Q: What surface does this nanobody cover on its target, a DUF4158 domain-containing protein from Nocardiopsaceae?

Target: MPRVLYMQDRRTRETWPFLTLHDDGSLTTDDAQMVKAVPRLRAKLGYSDERVFEYWKTKGNAYVRYFEA

Starting nanobody: QVQLVESGGGSVQAGGSLRLSCAASGSISSSYTMGWFRQAPGKEREGVAALRLGDGETYYADSVKGRFTVSLDNAKNTVYLQMNSLKPEDTALYYCAASEFKFPYFADPDLIDYWGQGTQVTVSA

The predicted pose of the binder on its target:
């Protein structure tokens, strides 16, 4: 089953599907900003697709919440 | 290449005000977001306020909403952070930041393209 990481704006509570990790380990996103950000993060951090998903799963701050549904 | 230079930091008593400035050297696209992060000792760097250059859309951390205001002077290529009603917990090193990504992606330090060197703000009880 694909795993989906959601992003939520903490101020407005608006929520989007952020990242999808497929059973084959590939990572996809429909978010136009994240389409550009994923390859930059892979290059900057040296991560595989699966590792980018796990990285973002733990990222949260005062502005955004990331969670798996 | 873009360089960001902060100024305006200092020490104030609780309840006081400071205004931080961040001058951008070089060309920044109007699609960019500029804003402020802060880092207190022993804590992670956190987003404080941001402004998208092209439309002026602003964002604030809940902890500073109503007390801090971010603004832009296009003629000077400078973003300001007006900090009012300062509290001891606002004590931190404040960093100017710029990124092609808008909020909420801007709030993630790993997606920031340019950082200033930081300016210290200290608020005494």
């Amino acid at each position: 089953m694909p795993r989906v990481l959601y992003m939520q704006d903490r101020r407005t509570r608006e929520t989007w599907p952020f990242l999808t990790l497929h059973d084959d380990g590939s990572l996809t996103t429909d978010d136009a900003q994240m389409v550009k950000a994923v390859p930059r993060l892979r290059a900057k951090l040296g991560y595989s697709d699966e590792r980018v998903f796990e990285y973002w799963k733990t990222k949260g701050n005062a502005y955004v919440r990331y969670f798996e549904a | 290449q873009v360089q960001l230079v902060e100024s305006g930091g200092g020490s104030v008593q609780a309840g006081g005000s400071l205004r931080l400035s961040c001058a951008a050297s070089g060309s920044i696209s109007s699609s960019y977001t500029m804003g402020w992060f802060r880092q207190a000792p022993g804590k992670e760097r956190e987003g404080v306020a941001a402004l998208r250059l092209g439309d002026g859309e602003t964002y604030y951390a809940d902890s500073v909403k109503g007390r801090f205001t971010v603004s832009l002077d296009n003629a000077k290529n400078t973003v300001y952070l007006q900090m009012n009603s300062l509290k001891p917990e606002d004590t931190a090193l404040y960093y100017c930041a710029a990124s092609e990504f808008k909020f909420p992606y801007f709030a993630d330090p790993d997606l920031i393209d340019y950082w200033g060197q930081g300016t210290q703000v200290t608020v005494s009880a």

A: Mainly through CDR3, it covers a helical face running from target Q33 to L45, plus Y55, W56 and neighboring loops and strands. Numbering is sequential along each chain, not an antibody scheme. All structures and binding effects here are predictions and may be mistaken.

Q: What do F101L and L111Y, both in CDR3, do in the first trial?

A: Predicted affinity decreases. Binder F101 lay against target Q33, K36, A37 and R40, and binder L111 against target A37, L41 and W56. The variant cannot be placed reliably, so its contacts are unknown, and either edit could be responsible.

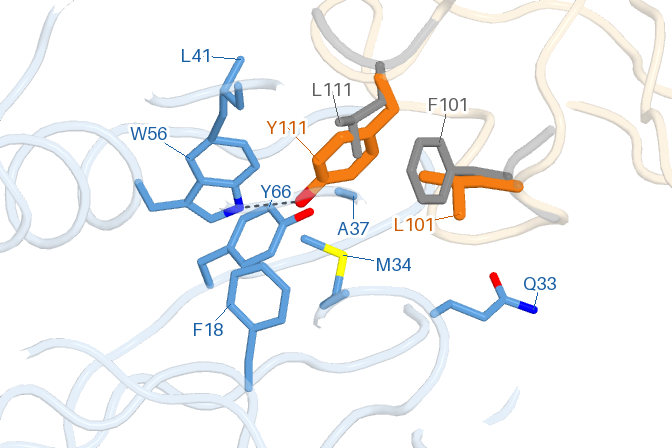
F101L and L111Y near target Q33, A37, L41 and W56, with old side chains gray, new ones orange and target residues blue. Here and below, any dashes link polar atoms that lie close in one sampled model; the text counts only contacts that most of the models share.

Q: What about E57R in CDR2 with A107D in CDR3?

A: The predicted effect is positive, and both are kept. Binder position 57 has no stable contact either way. A107 made a backbone hydrogen bond to target N61 and rested on target Y63, whereas D107 only grazes N61. Elsewhere, binder E100 gains a salt bridge to target K36 and binder Y105 reaches target W56. Neither edit can be credited alone.

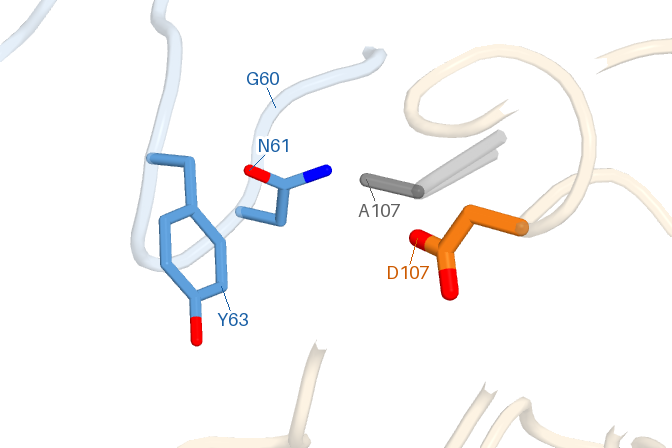
A107D beside target G60, N61 and Y63.

Q: And D108N in CDR3?

A: Predicted affinity increases greatly, so it joins the best design so far. Asparagine keeps the hydrogen bond to target Y55 but gives up aspartate's salt bridge to target K59 and its packing against both. Removing a charge between binder D107 and D110 may ease repulsion within the loop.

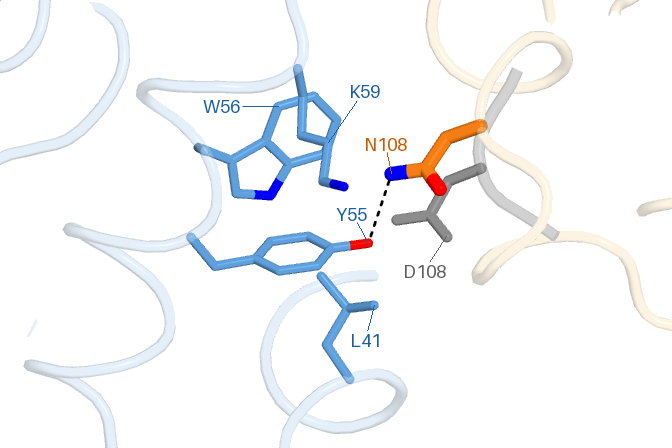
D108N with target Y55, W56 and K59.

Q: How does F101M fare?

A: It is predicted to destabilize the complex strongly. Methionine still touches target Q33 and A37 but loses K36 and R40. The broad phenylalanine ring probably covers the hydrocarbon stems of those long side chains better.

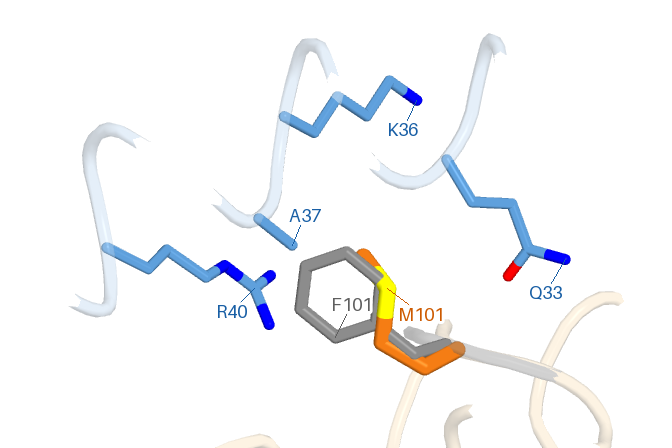
F101M against target Q33, K36, A37 and R40.

Q: What follows from K102N and F103H in CDR3?

A: Predicted affinity increases, and the pair is carried forward. N102 keeps lysine's backbone hydrogen bond to target Q33 and trades packing there for a side-chain hydrogen bond. H103 rests on target Y63, as phenylalanine did, and adds a backbone bond to Q33. Binder P104 gains one to target N61, while binder D107 loses its hold there. The richer bonding around Q33 plausibly helps.

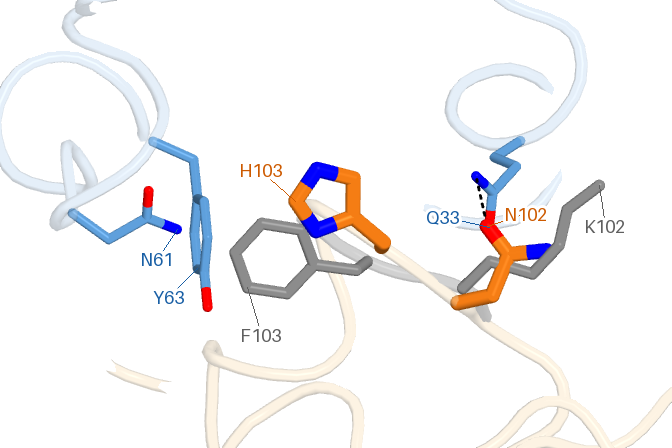
K102N and F103H with target Q33, N61 and Y63.

Q: Suppose N102K is combined with I112V, also in CDR3?

A: The predicted effect is strongly negative. Lysine brushes target Q33 and keeps the backbone bond, but loses the side-chain bond. Binder position 112 is marginal, skimming target K44 before and R40 after. The lost bond may matter, though the edits are not separated.

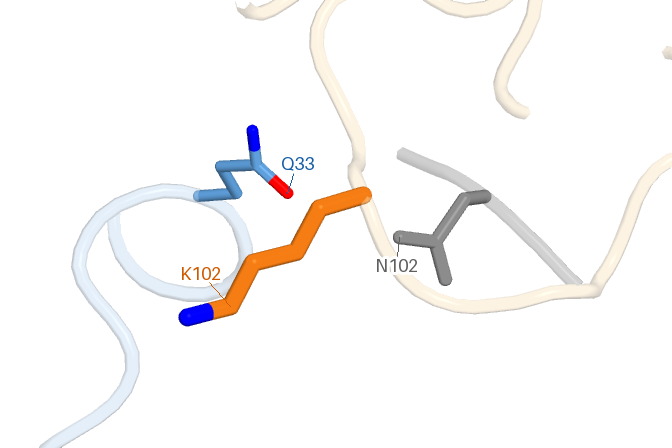
N102K at target Q33, with the old binder laid onto the new pose.

Q: What does S29P do in CDR1?

A: Predicted affinity decreases. Neither residue makes lasting contact with the target, yet the bonds from binder N102's side chain to target Q33 and from binder P104 to target N61 disappear. Proline's rigid backbone may act indirectly.

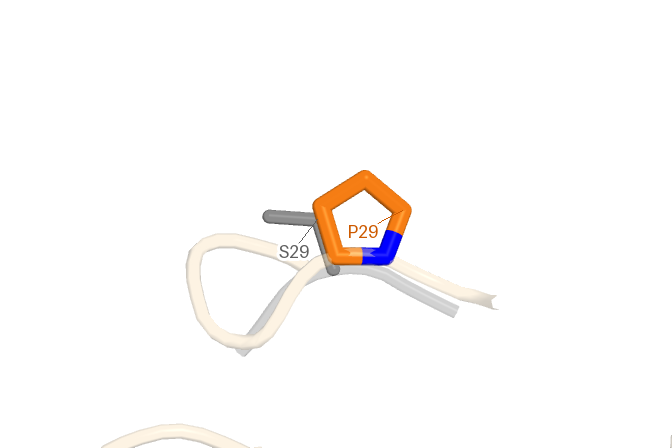
S29P, with no target residue close enough to draw.

Q: And N102K together with N108I?

A: The pair is predicted to destabilize the complex greatly. K102 retains only the backbone bond to target Q33. I108 leans on target W56 and K59 but cannot hydrogen-bond to Y55, and binder D110 loses its backbone bond to target K44. Added hydrophobic contact apparently fails to repay the lost polar ones.

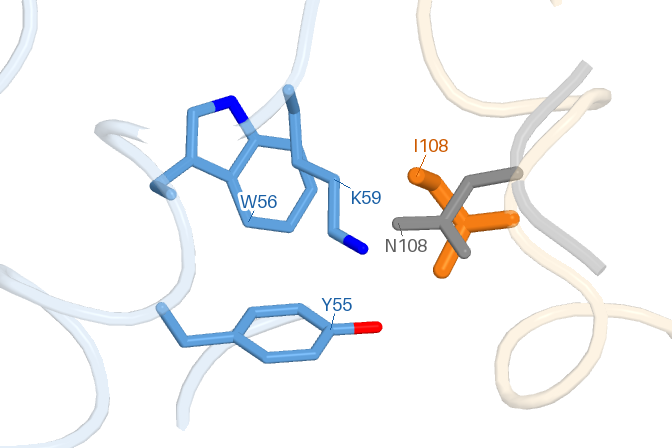
N108I among target Y55, W56 and K59.

Q: What happens when S29P is paired with E100Q in CDR3?

A: Predicted affinity decreases sharply. P29 again stays clear of the target. Binder E100 formed a salt bridge with target R40, whereas neutral glutamine only skims K36 and R40. S29P alone cost less, which suggests the charge matters.

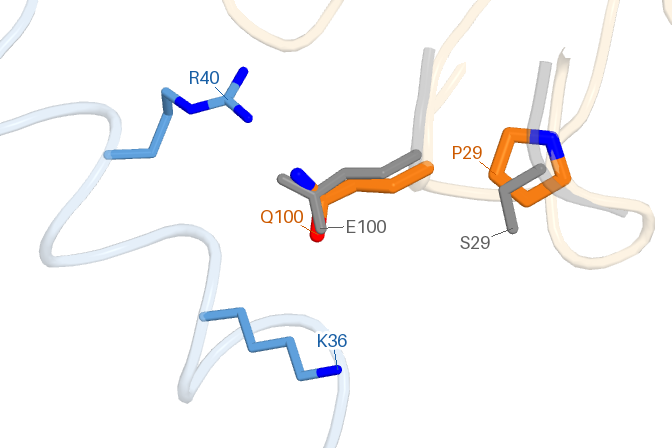
E100Q and S29P, with target K36 and R40.

Q: How about L53P in CDR2?

A: Predicted affinity is essentially unchanged, and the edit is not kept. Neither residue engages the target steadily. Binder D107 gains a hydrogen bond to target N61 while binder N102 loses one to target Q33, perhaps an even trade.

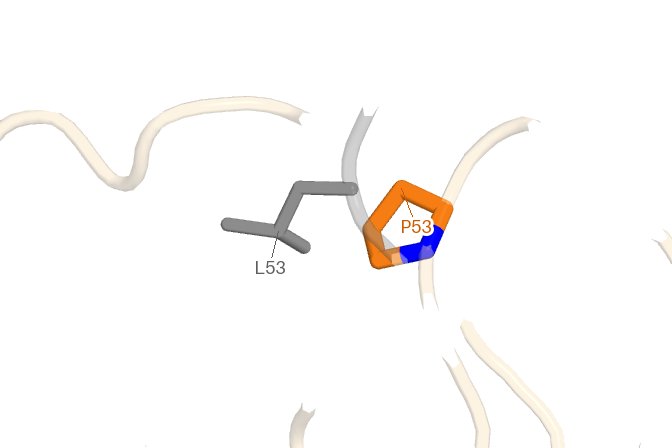
L53P, with no target residue near enough to show.

Q: What does P104H do in CDR3?

A: Its predicted effect is strongly negative. Proline sat against target V64, with a backbone bond to N61. Histidine touches target M7, W16 and V64, and its backbone bonds to Y66 instead. Despite the wider contact, losing proline's rigidity may unsettle the loop.

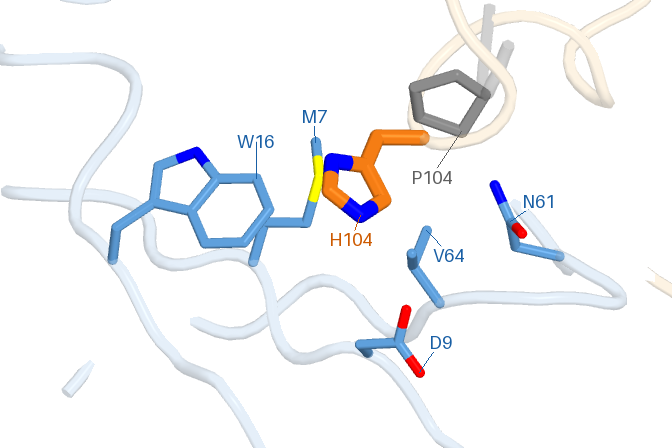
P104H near target M7, W16, N61 and V64.

Q: And R52N in CDR2 with N102K?

A: Predicted affinity decreases. Binder position 52 has no persistent target contact in either form. K102 again lacks the side-chain bond to target Q33, and binder P104 loses its bond to target N61. This fits a preference for asparagine at 102 without isolating it.

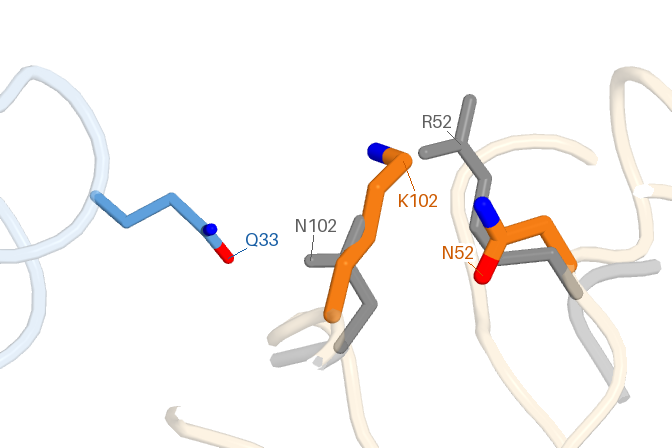
N102K and R52N, with target Q33.

Q: What comes of M34R in CDR1 with I112V?

A: They are predicted to destabilize the complex severely. Binder position 34 holds no steady target contact before or after. V112 makes a backbone bond to target K44, which isoleucine only grazed, but the binder shifts and its Y105 leaves target M7. Position 34 usually points into a nanobody's core, where arginine could disturb the fold.

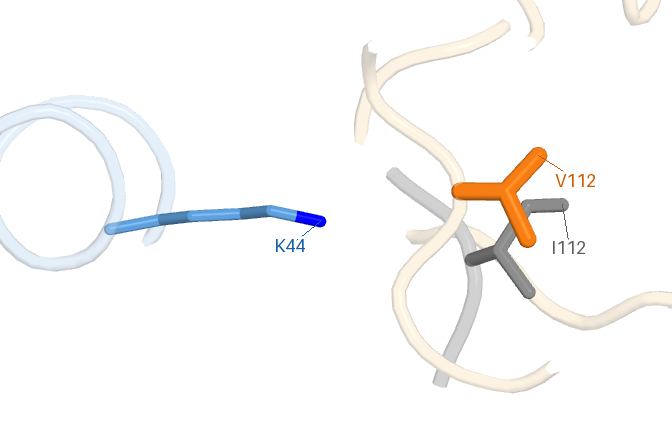
I112V beside target K44.

Q: What about E100Q with N108D?

A: Predicted affinity decreases steeply. Binder E100 paired with target R40, and binder N108 bonded to target Y55. The variant's placement is too uncertain to read new contacts, but N108D reverses an earlier predicted gain, and glutamine cannot form a salt bridge.

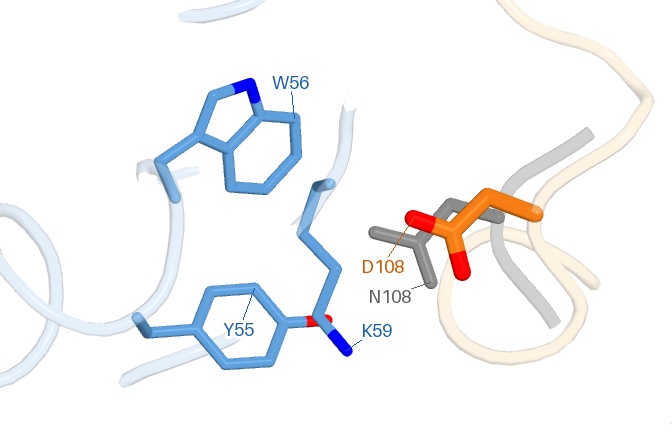
N108D near target Y55, W56 and K59, with the variant laid onto the earlier design's pose.

Q: How do N108V and D110Y, both in CDR3, fare?

A: The predicted effect is negative. Both original residues hydrogen-bonded to target Y55, and D110's backbone bonded to target K44. Those bonds give way to packing, V108 against target Y55 and W56, and Y110 against K44 and L45. This patch seems to favor polar partners.

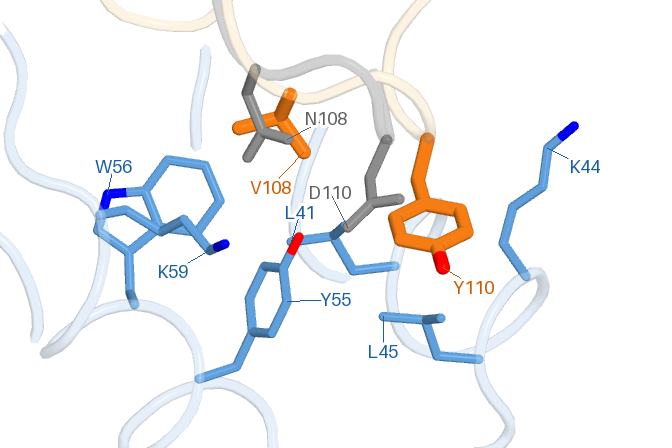
N108V and D110Y with target K44, L45, Y55 and W56.

Q: And D107E with L111Y?

A: Predicted affinity decreases greatly. Binder D107 lightly touched target N61 and Y63, while binder L111 nestled among target A37, L41 and W56. No dependable pose emerges. That was also true of the other L111Y variant, so tyrosine may be too bulky here, though it never appears alone.

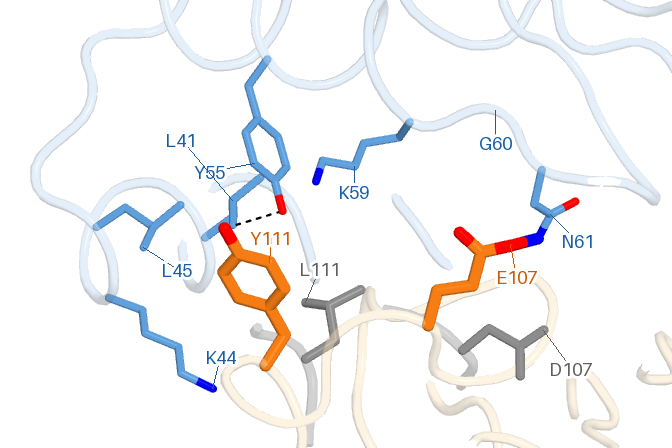
D107E and L111Y near target L41, Y55, K59 and N61.

Q: Which design is best overall?

A: The one carrying E57R, K102N, F103H, A107D and D108N. Its predicted affinity is far above that of the starting design, and its modelled interface is moderately confident.

Final nanobody: QVQLVESGGGSVQAGGSLRLSCAASGSISSSYTMGWFRQAPGKEREGVAALRLGDGRTYYADSVKGRFTVSLDNAKNTVYLQMNSLKPEDTALYYCAASEFNHPYFDNPDLIDYWGQGTQVTVSA

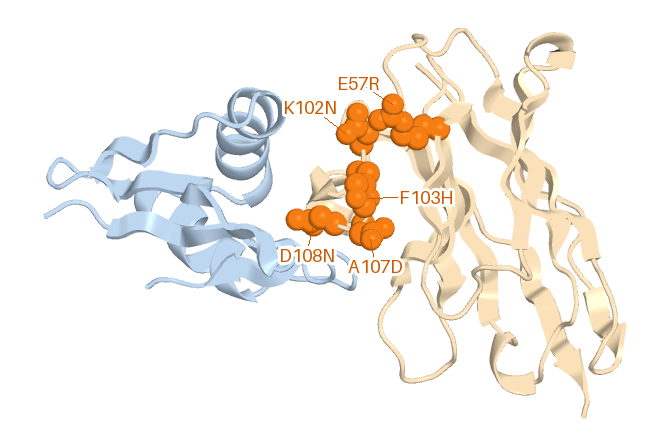
The final complex, target pale blue and binder pale orange, with side chains that differ from the start as orange spheres.

Q: What does this target want from a binder?

A: The predictions favor a CDR3 with phenylalanine at 101 across the target's Q33 to R40 stretch, proline at 104 against target V64, and leucine at 111 among target A37, L41 and W56. Binder Y105, never edited, spans target M7, F18, M34 and W56 and hydrogen-bonds to D31.

Around these, they favor acidic E100 and the unedited D113 facing target R40, N102 and H103 bonding to target Q33, and neutral N108 with D110 bonding to target Y55. They disfavor methionine at 101, histidine at 104, aspartate at 108 and proline at 29, away from the interface. On evidence from paired edits only, they also argue against losing the charge at 100, lysine at 102, hydrophobic residues at 108 or 110, tyrosine at 111, and arginine at 34 or valine at 112.